Interviewer: What is the target, and where does the binder sit?

Designer: It is a VOC domain-containing protein from Desulfobacterales. The site is a largely hydrophobic helical stretch and nearby loops, met by the second and third helices of a 71-residue minibinder. All structures and binding effects here are computed, not measured, and may be mistaken.

Interviewer: The target sequence is: MNTTDNSLLKNLKLPAMGQLGIVVGKMGPAIAHYYNLLGIRPWYRAKIVESDIHYRGKPIELELDIAVGYSGGLQFELIEVIRGEDNIYTELIDSRGQGIHHIGFVVSGISERIEIFKRSGFQPLQHGTLRTRGKAITRFAYFDTLDQFGYITELIQTTLFGVSVGMSRWMMKAGKLIGDVETI

The starting binder, our first reference, is: MEDQLKSLRKRLDSDNEENVPFYNYVKIFVKILQRLKELIQNGDDDEDDKEDYEELEKVVKKLMKKLEKRL

Here is the predicted structure of the unmutated complex.
């Protein structure tokens, strides 16, 4: 275990866990699997219309299918890589197999939070922006924290008209009405 | 919150057509917030709904404030 200074860890000021990220081989079977295993339904598929993703310092082409569902208050995020270049999702699969990929933390002021991580010695390994049909903008950053924290850390901020909107179940219901997501 | 939305609707006239889409989104979020409030008041809520209400209420207030500044 990395013996990171406890005061430096507290400077990260992570909020409560927002999501559990899982990389899957095929979305359909995965949704059926987690419904049968955990009773999770409905699932909300993101209607992504534009992405800008950087991996290890360079822009990459990456097509994702993303769906979220809820076990109580915890969001399960399923990610399928449809096609694309080397990326953080397939990197973990290649080394450790399919399954739990990251813990996501929904933040406000993601730029400031990323700078705090950088000053603490953690560089973003993959980051970018996803735009959805309902005009929501999601910024994200993954940090290579697996060895230090026991999990890959993702910081996430979704905004609508410049207002941070979070990722709760009721936000997904509103997102459906504005065309940002669809129910599976 | 309905009264605030009605006030904003009145300010959204022919001089503010560019803000109609933003107003319509705020209207949807207010409707969703009201639906959640009714579930809680009627005892039909899930365990997480009260926390979700607080979060959604904050979001709606911020959206209304942002819209008001544009009008």
């Amino acid at each position: 275990m990395n013996t990171t200074d406890n005061s430096l860890l507290k400077n990260l000021k992570l909020p409560a866990m927002g999501q559990l990220g899982i990389v899957v081989g095929k979305m359909g079977p995965a949704i059926a699997h987690y419904y049968n295993l955990l009773g999770i339904r409905p699932w909300y598929r993101a209607k992504i219309v534009e992405s800008d993703i950087h991996y290890r310092g360079k822009p990459i082409e990456l097509e994702l299918d993303i769906a979220v569902g809820y076990s109580g208050g915890l969001q399960f995020e399923l990610i399928e890589v449809i096609r694309g270049e080397d990326n953080i999702y397939t990197e973990l699969i290649d080394s450790r197999g399919q399954g739990i990929h990251h813990i996501g933390f929904v933040v406000s002021g993601i730029s400031e939070r990323i700078e705090i991580f950088k000053r603490s010695g953690f560089q973003p390994l993959q980051h970018g922006t996803l735009r959805t049909r309902g005009k929501a903008i999601t910024r994200f950053a993954y940090f290579d924290t697996l060895d230090q924290f026991g999990y890959i850390t993702e910081l996430i901020q979704t905004t609508l008209f410049g207002v941070s909107v979070g990722m709760s179940r009721w936000m997904m219901k509103a997102g459906k009405l504005i065309g940002d997501v669809e129910t599976i | 919150m309905e009264d605030q939305l009605k006030s904003l609707r009145k300010r959204l006239d022919s001089d503010n057509e560019e803000n109609v889409p933003f107003y319509n989104y705020v209207k949807i979020f207010v409707k969703i917030l009201q639906r959640l409030k009714e579930l809680i008041q009627n005892g039909d809520d899930d365990e997480d709904d009260k926390e979700d209400y607080e979060e959604l209420e904050k979001v709606v207030k911020k959206l209304m404030k942002k819209l008001e500044k544009r009008l």

What happens on changing the binder's leucine 36 to arginine?

Designer: The variant is inferior by the score. Both side chains reach from helix 2 to the target's Trp170, but binder Leu39 and Asp49 lose that tryptophan, and Asp48 loses its hydrogen bond to the target's Gly73 backbone. Arginine may unsettle this end of the interface.

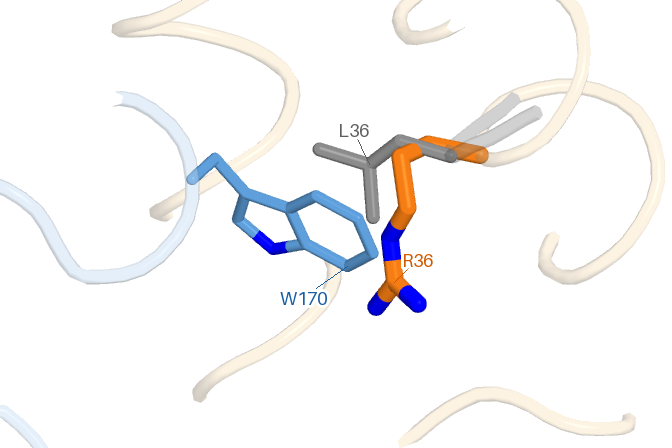
Leucine 36 to arginine beside target Trp170, with the old side chain gray, the new one orange and the target blue. Dashes in these pictures mark polar contacts in a single prediction; the text follows the consensus of the predictions, so the two can differ.

Interviewer: And leucine 36 to phenylalanine with aspartate 49 to methionine?

Designer: That is predicted to impair binding greatly. Phe36 still meets target Trp170, but Met49, in helix 3, cannot replace aspartate's hydrogen bond to it and only grazes target Lys173. The bond to target Gly73 goes too. Either mutation could be responsible.

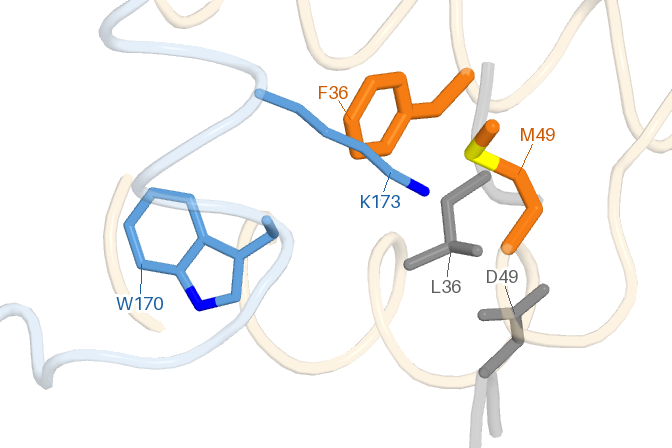
Leucine 36 to phenylalanine and aspartate 49 to methionine, with target Trp170 and Lys173.

Interviewer: What about tyrosine 25 to glutamine with lysine 66 to phenylalanine?

Designer: It is far inferior by the score, and the binder cannot be placed reliably. In the reference, Tyr25 hydrogen-bonds to the target's Gly134 backbone and lies against Leu160, Phe161 and Ile178, while Lys66 touches target Val163. Losing that well-surrounded ring is plausibly costly, though its effect is not isolated.

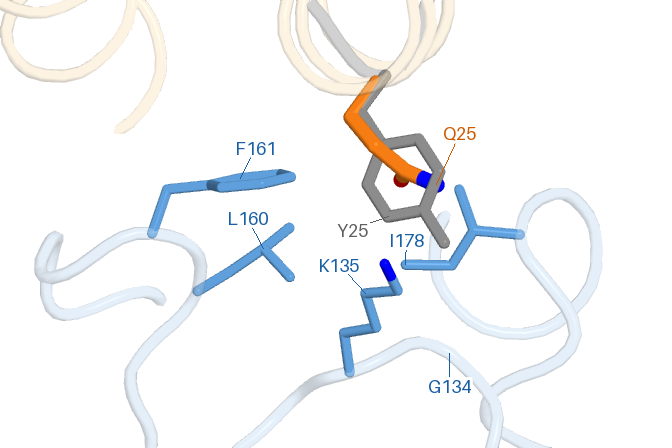
Tyrosine 25 to glutamine, overlaid on the reference pose, with target Gly134, Leu160, Phe161 and Ile178.

Interviewer: Phenylalanine 22 to tyrosine, together with leucine 63 to tryptophan?

Designer: Predicted binding is severely impaired. The original residues touch a target loop, at Phe161 and Val163 respectively. Both replacements add bulk and a polar group, but no dependable arrangement emerges to show their contacts.

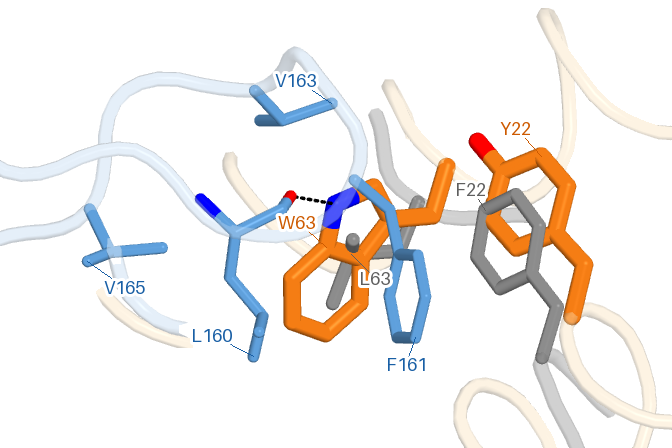
Leucine 63 to tryptophan and phenylalanine 22 to tyrosine, near target Phe161 and Val163.

Interviewer: How does leucine 63 to tyrosine fare alone?

Designer: By the score it is far inferior, again with uncertain placement. Here a single mutation is enough, which suggests that the spot beside target Val163 suits an aliphatic side chain better than a polar ring.

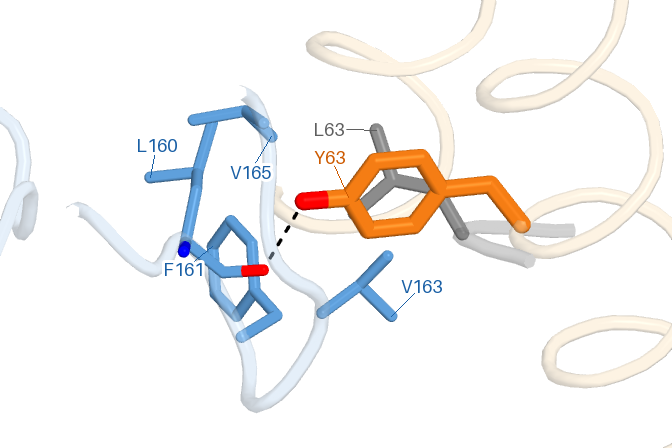
Leucine 63 to tyrosine, with target Leu160, Phe161, Val163 and Val165.

Interviewer: Take leucine 39 to tyrosine with glutamate 55 to methionine.

Designer: The pair is predicted to impair binding greatly. Tyr39 keeps leucine's contact with target Trp170, whereas Met55 gives up glutamate's hydrogen bond to target Ser168 and finds no lasting partner. That lost bond may matter, but tyrosine's bulk could contribute.

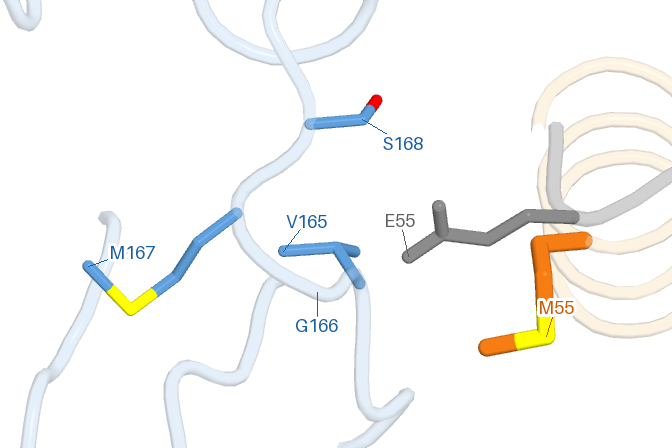
Glutamate 55 to methionine, beside target Val165 through Ser168.

Interviewer: What of isoleucine 32 to leucine with leucine 36 to lysine?

Designer: It is about level by the score, so the reference stays. Both positions lose target Trp170, and Lys36 sits near the like charge of target Lys173. Meanwhile, binder Glu55 gains a hydrogen bond to Trp170 and Phe29 reaches target Met171, perhaps offsetting the losses.

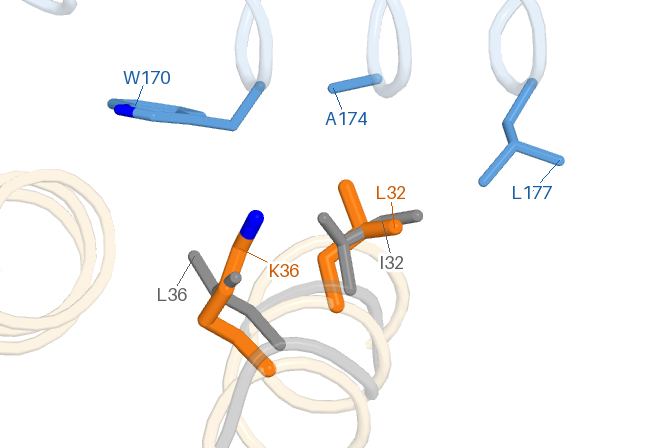
Isoleucine 32 to leucine and leucine 36 to lysine, with target Trp170, Ala174 and Leu177.

Interviewer: And phenylalanine 22 to serine with leucine 63 to histidine?

Designer: This variant is far inferior by the score, with no trustworthy binding geometry. Hydrophobic partners for the target's Phe161 and Val163 both become polar, which probably suits that greasy loop poorly.

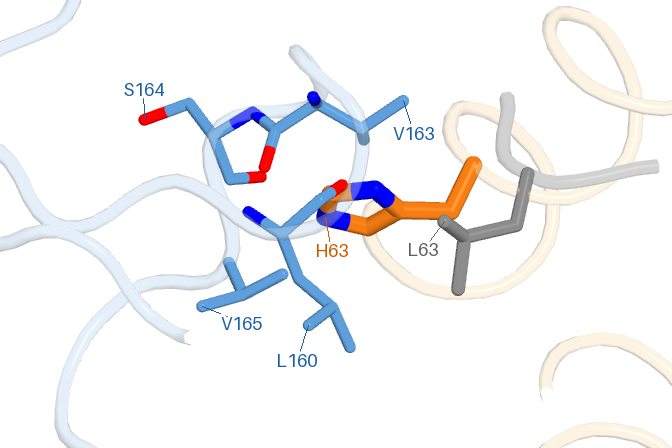
Leucine 63 to histidine, overlaid on the reference pose, with target Leu160, Val163 and Val165.

Interviewer: What follows from phenylalanine 29 to isoleucine with aspartate 52 to tyrosine?

Designer: A large predicted impairment of binding. In the reference, Phe29 rests against target Leu160, Ala174 and Ile178, and Asp52 against Trp170. Shrinking one and enlarging the other might spoil the fit, but the variant's placement is too uncertain to tell.

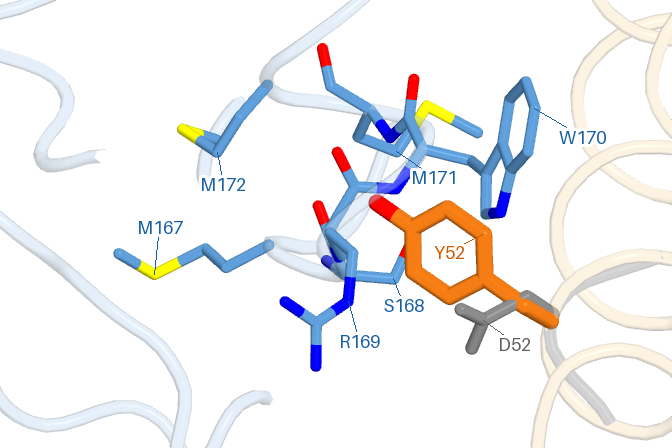
Aspartate 52 to tyrosine, overlaid on the reference pose, with target Met167 through Met172.

Interviewer: How about leucine 33 to alanine?

Designer: It is predicted to improve binding and becomes the reference. Neither side chain at this helix 2 position holds a target contact, so the effect looks indirect. Binder Tyr25 gains a hydrogen bond to target Asp180, and Ile28 reaches target Ala174. Target Trp170 now meets binder Phe29 and leaves Ile32, Leu36 and Leu39. A smaller residue may let the helices settle differently.

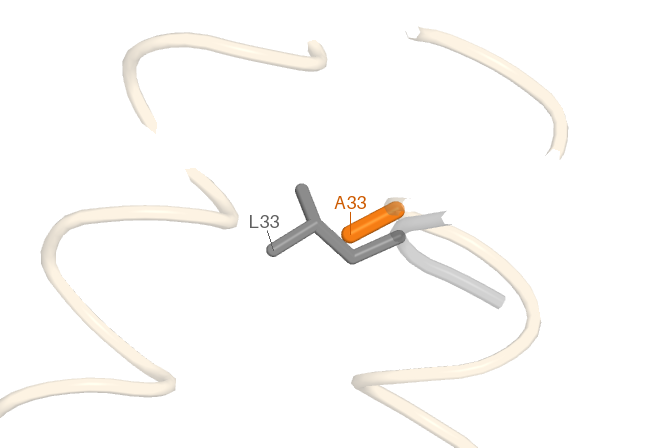
Leucine 33 to alanine, with no target residue near enough to draw.

Interviewer: With Ala33 in place, what about phenylalanine 22 to tyrosine and glutamate 55 to isoleucine?

Designer: That is inferior by the score. Tyr22 still touches target Phe161, but Ile55 loses the hydrogen bonds that glutamate now makes to target Ser168 and Trp170. Binder Tyr25 also loses its bond to Asp180. This again suggests a role for Glu55, without isolating it.

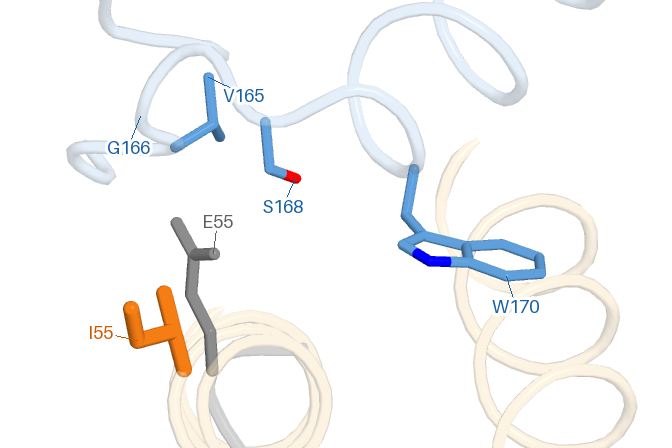
Glutamate 55 to isoleucine, with target Val165, Gly166, Ser168 and Trp170.

Interviewer: Proline 21 to alanine, plus phenylalanine 22 to isoleucine?

Designer: The variant is superior by the score, and both mutations carry forward. Proline only brushes target Phe161, whereas Ala21 sits against it, alongside binder Ile22 and Glu18. Tyr25 moves its backbone hydrogen bond from target Gly134 to Lys135 and loses Asp180. Removing proline may relax this part of helix 2, though isoleucine could share the credit.

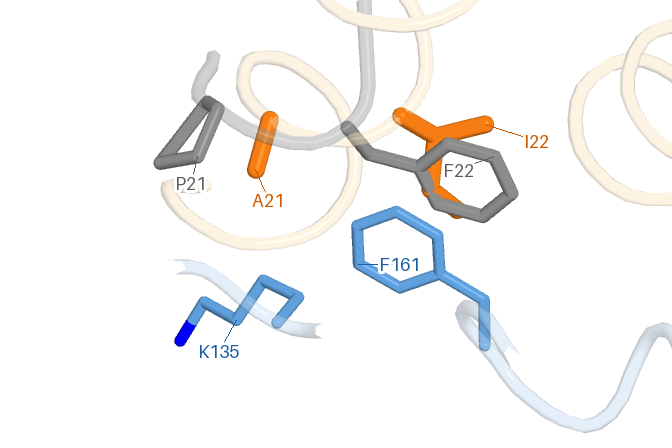
Phenylalanine 22 to isoleucine and proline 21 to alanine, with target Lys135 and Phe161.

Interviewer: And isoleucine 32 to valine with aspartate 48 to glutamine?

Designer: Together they are predicted to improve binding, giving a new reference. Val32 keeps only target Ala174, dropping Lys173 and Leu177. Gln48 retains the backbone hydrogen bond to target Gly73 and also lies against Arg169, which now forms salt bridges with binder Asp46 and Asp49. Tyr25 regains target Asp180. Neutral glutamine may help the neighboring acids gather around the arginine, but the mutations cannot be separated.

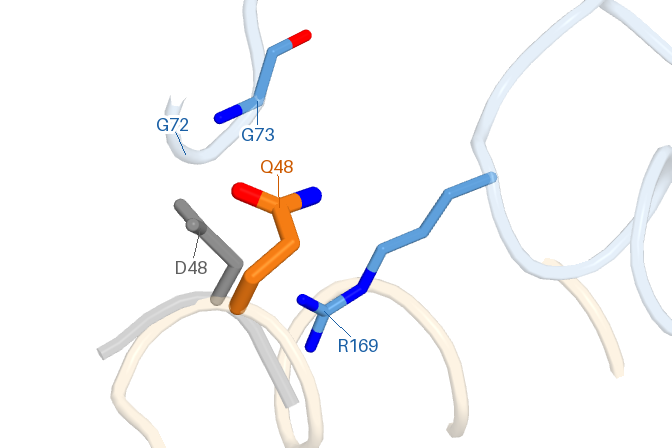
Aspartate 48 to glutamine, with target Gly72, Gly73 and Arg169.

Interviewer: What does leucine 56 to phenylalanine do?

Designer: It is predicted to impair binding. From helix 3, the ring reaches beyond target Trp170 to Met171 and Ala174, but binder Ile28 loses Ala174 and Phe29 loses Trp170. The added bulk seems to win contacts at its neighbors' expense.

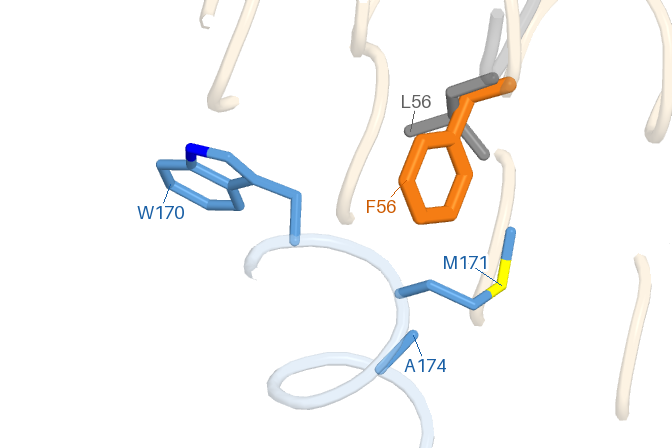
Leucine 56 to phenylalanine, with target Trp170, Met171 and Ala174.

Interviewer: Consider asparagine 24 to methionine with glutamine 48 to tryptophan.

Designer: By the score, that is inferior. Position 24 has no persistent target contact either way. Trp48 stays against the target's Gly72 and Gly73 but loses the backbone hydrogen bond and the Arg169 contact, and binder Asp46 loses its salt bridge. An amide probably suits this polar corner better than a large ring.

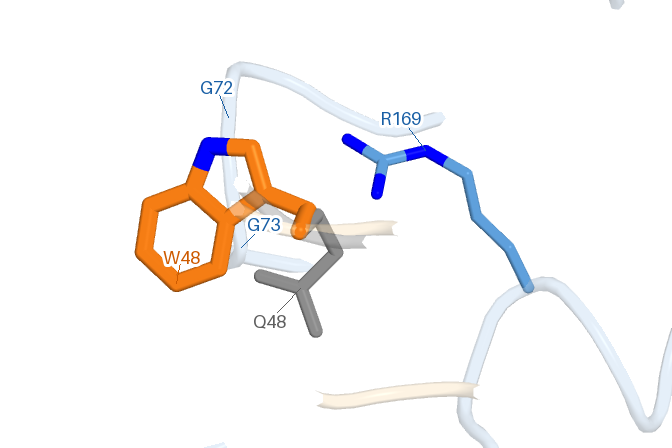
Glutamine 48 to tryptophan, with target Gly72, Gly73 and Arg169.

Interviewer: And phenylalanine 29 to methionine?

Designer: Predicted binding is about unchanged, so Phe29 stays. Its ring touches target Leu160, Trp170, Met171 and Ala174, while methionine keeps only Trp170. Binder Leu63 gains target Phe161, but the contacts do not really explain the tolerance.

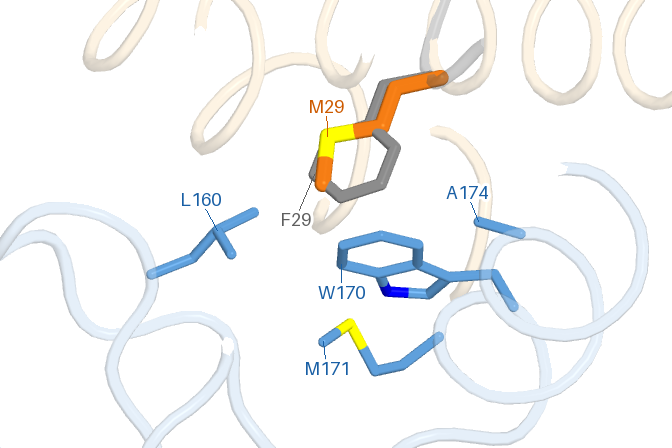
Phenylalanine 29 to methionine, with target Leu160, Trp170, Met171 and Ala174.

Interviewer: Which design is best overall?

Designer: The one combining Ala21, Ile22, Val32, Ala33 and Gln48. It is far superior to the start by the score, with a confidently predicted interface. Its sequence is: MEDQLKSLRKRLDSDNEENVAIYNYVKIFVKVAQRLKELIQNGDDDEQDKEDYEELEKVVKKLMKKLEKRL

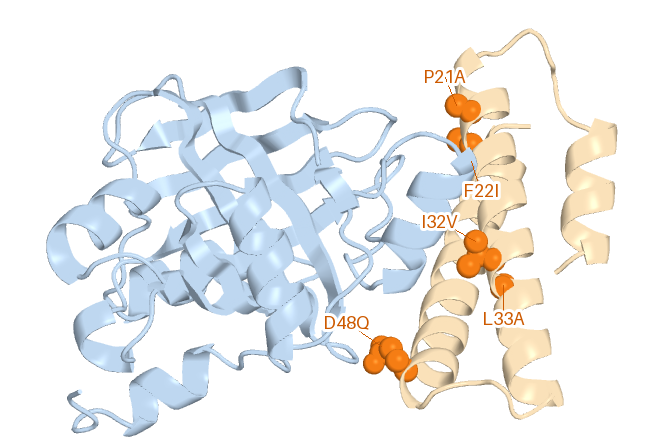
The whole final complex, target pale blue and binder pale orange, with side chains that differ from the start as orange spheres.

Interviewer: So what does this target want from a binder?

Designer: The predictions favor a hydrophobic center with polar edges. On helix 2, Ala21 and Ile22 cover target Phe161, while Tyr25 offers a ring for packing and a hydroxyl for hydrogen bonds. Ile28, Phe29 and Val32 meet the target's helix, with methionine tolerated at 29 and small alanine preferred to leucine at 33.

On helix 3, they favor aliphatic Leu56, Val59 and Leu63 against the target's Trp170, Val165 and Val163. Around these, the binder supplies acids at 46, 49 and 52 for target Arg169, glutamine at 48 for the Gly73 backbone, and glutamate at 55 for Ser168 and Trp170.

They disfavor rings at binder positions 56 and 63, and arginine at 36. Less certainly, because those mutations come in pairs, they also argue against removing Tyr25, making position 55 hydrophobic or putting tryptophan at 48.